# Nanobody designs against a DUF503 domain-containing protein

Target, a bacterial DUF503 domain-containing protein: MDDVRIYTGTLIADLLYSSARSLKERRGPLRAISQRLRNNDFAVAQVGPADRVQRVFLAVTAVSGREGLLQKRLDEAERIIFAGEFEVADLRRVITSETFHSY

Starting nanobody, numbered sequentially along the chain: EVQLVESGGGLVQAGGSLRLSCAASGSTIGGNNMGWYRQAPGKQRVVVASITSEDLTNYSNSVKGRFTISRDNAKNTVYLQMNSLKPEDTAVYYCWLTPGLVPIYWGQGTQVTVSS

All structures and binding outcomes here were computed, not measured.

## S50K, L101A and I104L

In the starting nanobody, CDR2's S50 grazed target F82, while CDR3's L101 and I104 rested on target V94 and R92. The triple swap was predicted to bind more weakly. It yielded no reliable pose, so contacts could not explain the loss.

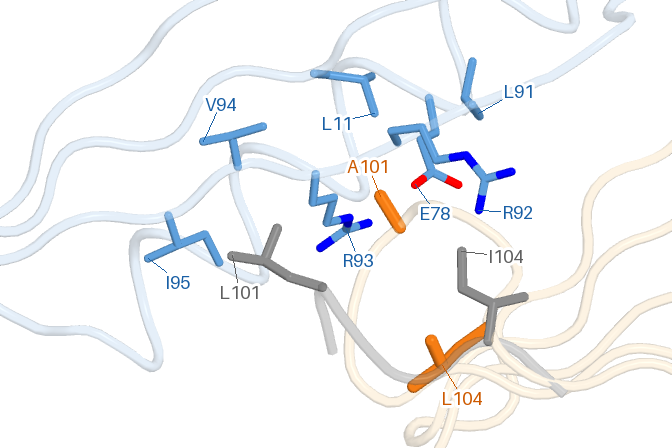
L101A and I104L overlaid on the earlier pose near R92 and V94, with old side chains gray, new ones orange and target residues blue. Here and below, any dashes link polar atoms that lie close in one sampled model; the text goes by what most predictions agree on, which may be fewer bonds.

## T52A, N58Y and L101P

Binder T52 and N58, both in CDR2, lay against target helix residues D75 and F82, and L101 met target V94. The calculation strongly disfavored this combination. Again the pose was uncertain, and no single swap could be blamed.

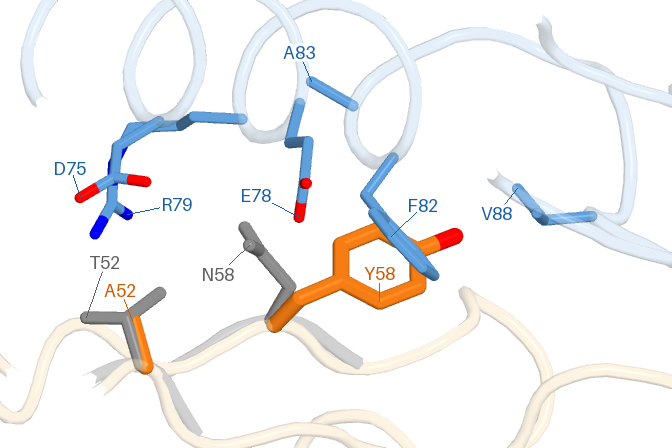
N58Y and T52A overlaid on the earlier pose near target D75 and F82.

## I104H

Binder I104 leaned on R92 in a target strand. Histidine here was expected to enhance affinity and became part of the baseline. It kept the packing and added a hydrogen bond to R92, suggesting that a polar ring suited this charged neighbor better than a hydrocarbon.

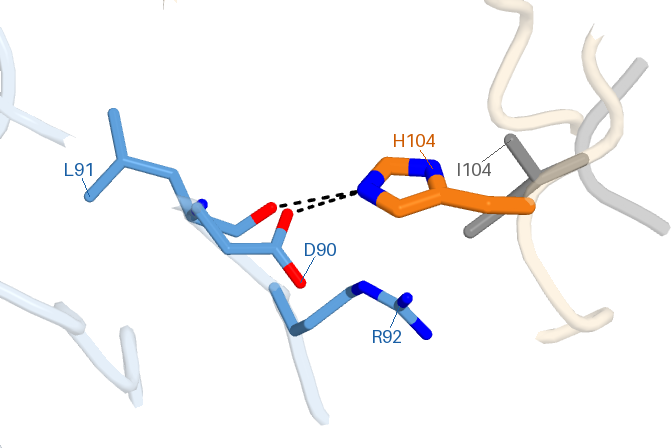
I104H beside target D90, L91 and R92.

## N33W

In CDR1, N33 only brushed target R93. With tryptophan the modelled interaction got stronger, and the swap was carried forward. The indole packed against target L11, E78, L91, R92 and R93 and hydrogen-bonded to E78. Filling this space between helix and strands probably outweighed the loss of binder Y37's hydrogen bond to target D90.

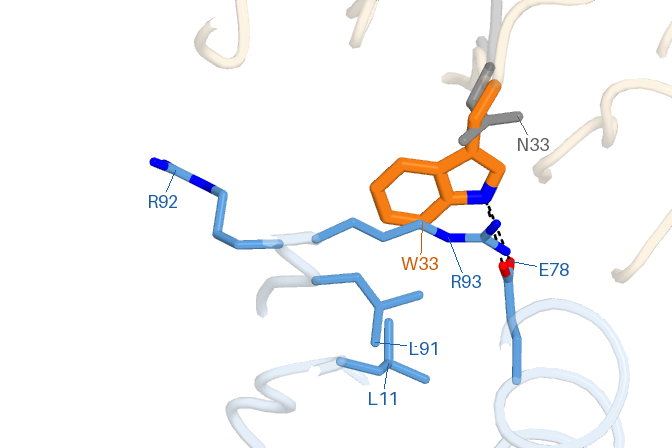
N33W among target L11, E78, L91, R92 and R93.

## E54T, T98V and G100E

CDR2's E54 touched target K72. In CDR3, T98 had no steady partner and G100 skimmed target E67, Q71 and I95. Together the swaps were expected to reduce affinity. Binder T54 hardly reached K72, V98 found no partner, and E100 pressed against target E67. Repulsion between those glutamates may have contributed, as may losing the acid beside K72.

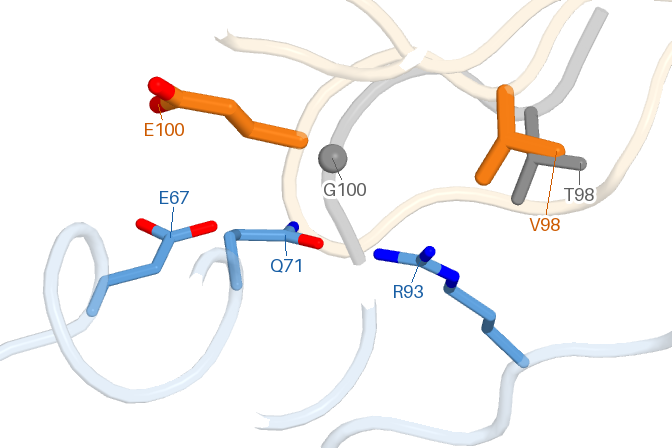
G100E and T98V near target E67, Q71 and R93.

## N58Y

Binder N58 sat against target F82. Tyrosine, tried alone, was disfavored by the calculation. It spread across target E78, R79 and F82, so the contacts gave no clear reason for the loss. The ring may have been too bulky for this helix face.

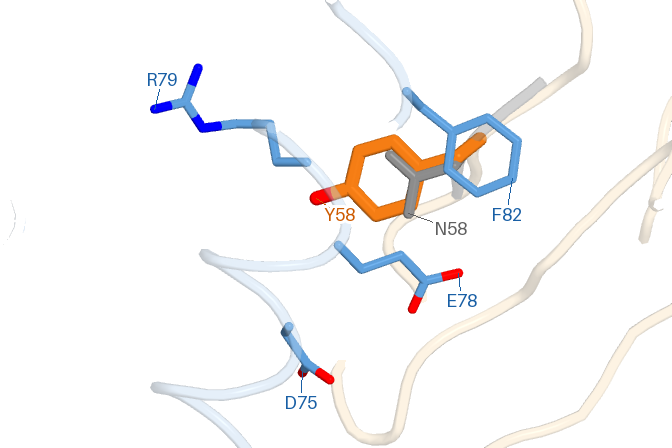
N58Y beside target E78, R79 and F82.

## T52R

Binder T52 packed on target D75 and hydrogen-bonded to it. The arginine design was predicted to bind far more weakly. It formed a salt bridge with D75 but came close to the like-charged target R93, and binder W33 lost hold of target L11, L91 and R92. Repulsion and disturbed tryptophan packing probably cost more than the bridge returned.

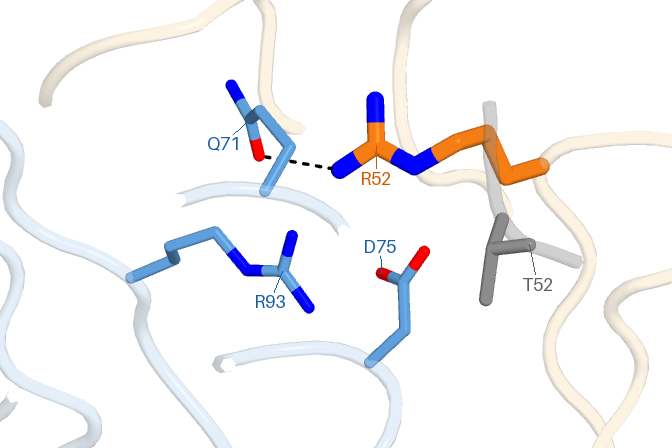
T52R near target D75 and R93.

## T52E, S53D and G100R

Beside T52's hydrogen bond, binder S53 lightly touched target D75, while G100 lay loosely by target E67. The modelled interaction became much weaker with these swaps. Binder R100 made a salt bridge with E67, but E52 put a negative charge against D75 and D53 had no stable contact. Crowding acids together was a plausible cause, though untested separately.

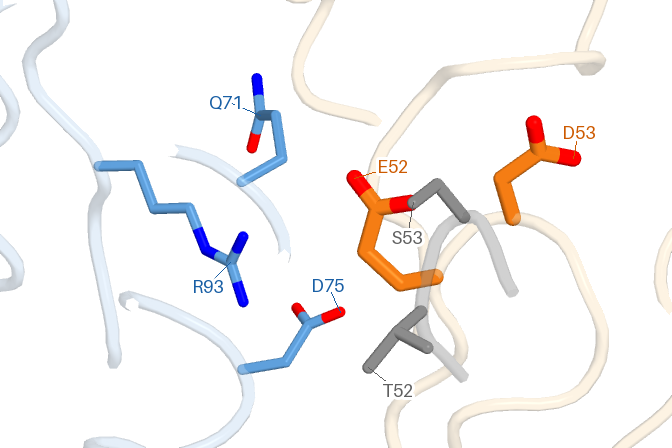
T52E and S53D near target Q71, D75 and R93.

## W33F, Y59N and L101D

Binder W33 bridged the target's helix and strands, CDR2's Y59 grazed target F82, and L101 rested on target I95. This design was expected to reduce affinity sharply. Binder F33 kept target E78, L91 and R93 but lost L11, R92 and the hydrogen bond, which phenylalanine's ring cannot donate. Binder D101 only skimmed I95, and N59 remained marginal. The smaller ring may have mattered, but the swaps were not separated.

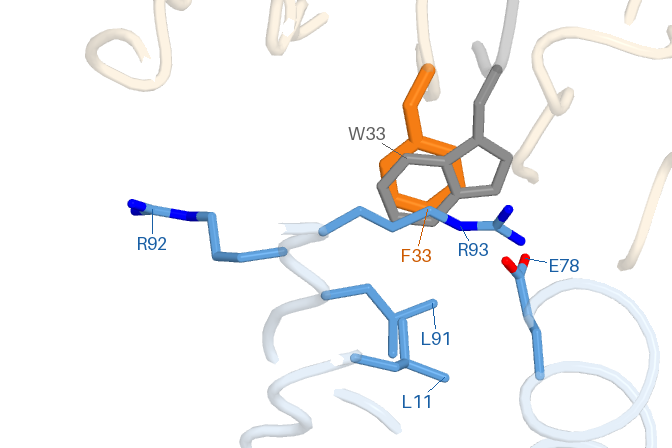
W33F among target L11, E78, L91, R92 and R93.

## S53G, T98Q and V102S

Binder S53 made slight contact with target D75, and CDR3's T98 and V102 had no lasting partners. The calculation favored the trio, which joined the baseline. Binder Q98 packed on target R93 and hydrogen-bonded to its backbone, while G53 and S102 held no steady contacts. Glutamine's longer reach offered a likely explanation, although no design isolated it.

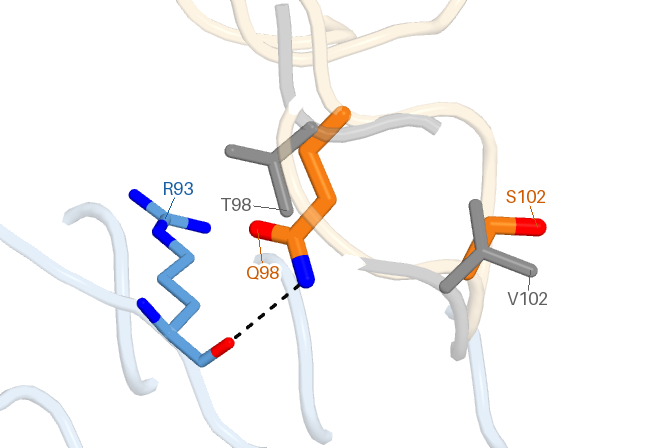
T98Q and V102S with target R93.

## G100W

Binder G100 barely met target E67, Q71 and I95. Tryptophan left predicted affinity about the same and was not kept. It packed on all three and on target L70, and hydrogen-bonded to E67. Why this added contact brought no gain was unclear.

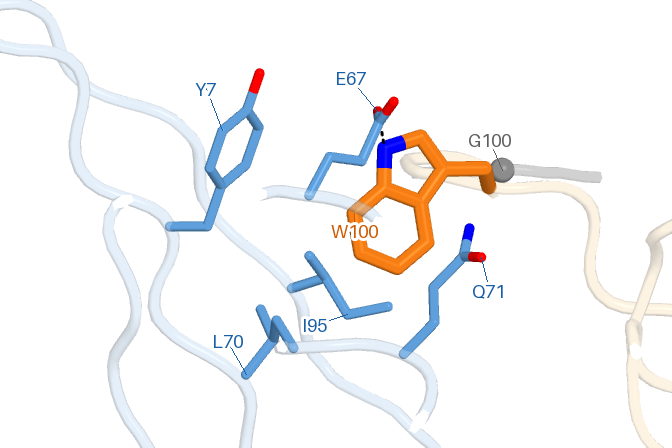
G100W near target E67, L70, Q71 and I95.

## S50W

In this baseline, binder S50 hydrogen-bonded to target E78. Tryptophan was heavily disfavored by the calculation. It packed on target E78 and L91 without that bond, while binder R45 lost its salt bridge to target D90 and binder E54 left target K72. The large ring probably crowded the space near binder W33 and shifted the interface.

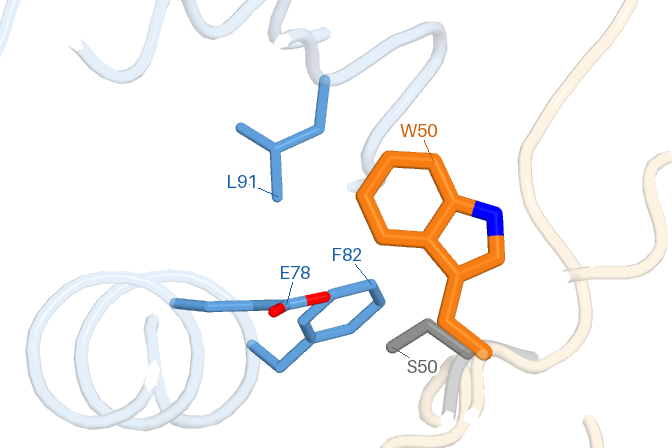
S50W beside target E78, F82 and L91.

## P103S

CDR3's P103 had no regular contact with the target. With serine, the modelled interaction was essentially unchanged, and the baseline stayed. Serine also lacked a partner, which probably explained the tolerance, although binder N58's hydrogen bond to target E78 disappeared.

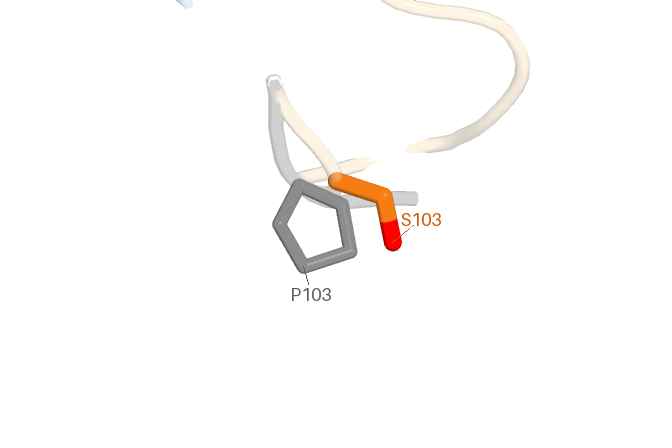
P103S, with no target residue close enough to draw.

## L56V, N58I and L101S

CDR2's L56 had no steady partner, N58 bonded to target E78 and touched F82, and L101 lay on target E67 and I95. The calculation neither favored nor disfavored these swaps, and they were set aside. Binder V56 reached target D75, I58 covered target E78, R79 and F82, and S101 hydrogen-bonded to the backbone of I95. Gains and losses apparently balanced.

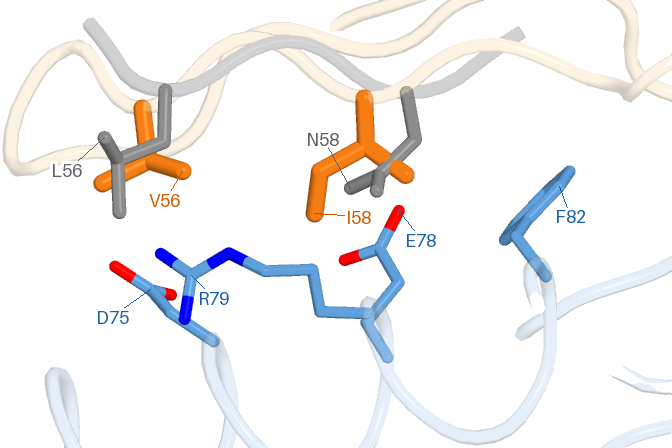
N58I and L56V near target D75, E78, R79 and F82.

## L101S

Binder L101 packed against target E67 and I95. Serine alone was predicted to bind about as tightly and was not adopted. It retained only the I95 contact, suggesting that leucine's bulk contributed little.

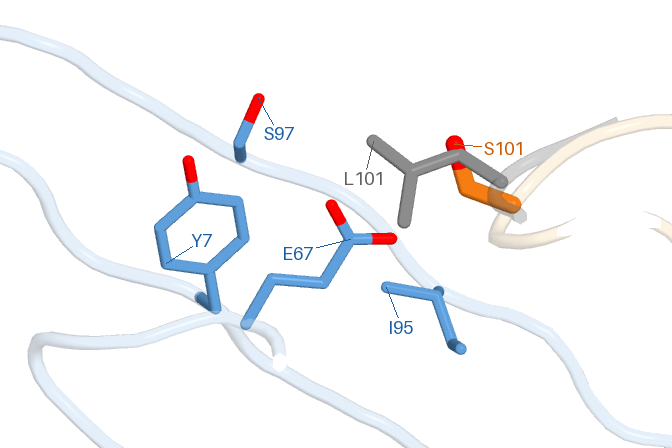
L101S near target E67 and I95.

## E54L, L56V and N58I

Binder E54 touched target K72, L56 lacked a stable contact, and N58 met target E78 and F82. Expected affinity hardly moved, so the baseline stood. Binder L54 packed on target Q71 and K72, while V56 and I58 again lined the helix. An acid beside K72 therefore seemed dispensable, at least in this combination.

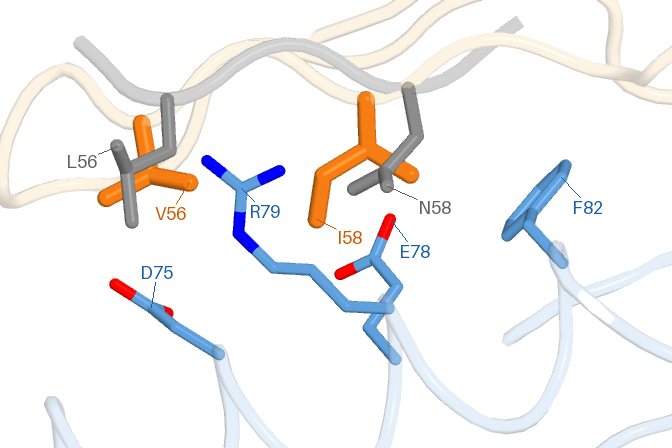
N58I and L56V beside target D75, E78, R79 and F82.

## N58I

Binder N58 hydrogen-bonded to target E78 and rested on F82. Isoleucine alone made no appreciable difference to the modelled interaction and was not retained. It packed on both residues, perhaps offsetting the lost bond while avoiding tyrosine's bulk.

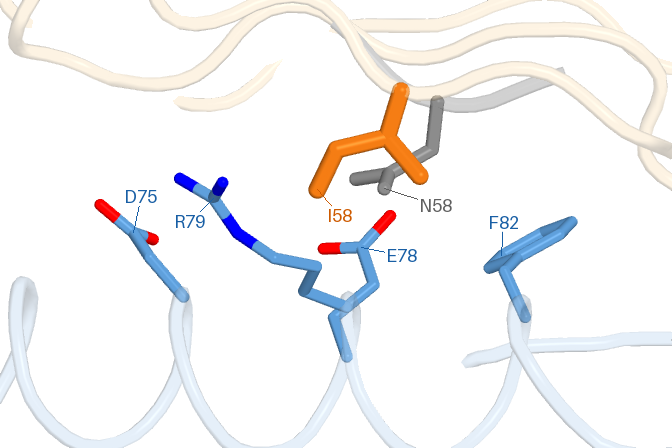
N58I beside target E78 and F82.

## Final design and the target's preferences

The best design carried N33W, S53G, T98Q, V102S and I104H. It was predicted to bind far more tightly than the start, with a confidently modelled interface.

Final sequence: EVQLVESGGGLVQAGGSLRLSCAASGSTIGGNWMGWYRQAPGKQRVVVASITGEDLTNYSNSVKGRFTISRDNAKNTVYLQMNSLKPEDTAVYYCWLQPGLSPHYWGQGTQVTVSS

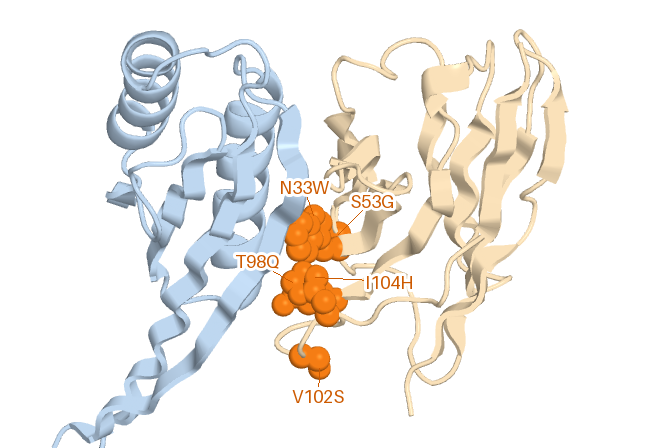
The final complex, target pale blue and binder pale orange, with side chains changed from the start as orange spheres.

The predictions favored covering both the target's helix and its neighboring strands. Tryptophan at binder position 33 joined them, bonding to target E78 and packing on L91, R92 and R93. Polar side chains suited the strand arginines: histidine at 104 and, less certainly, glutamine at 98. The unedited framework also carried the interface, with binder V47 pairing backbones with target V88, R45 forming a salt bridge with target D90, and W106 resting on target R92.

Facing target E78 and D75, the predictions favored keeping the small hydroxyl residues S50 and T52. Binder position 58 accepted asparagine or isoleucine, while swaps at 100, 101 and 103 could be neutral. The calculations argued against tryptophan at 50, arginine at 52, tyrosine at 58 and, on evidence from combined swaps only, acids facing target D75 or E67. Extra contacts alone did not ensure better predicted binding, particularly when existing ones were displaced.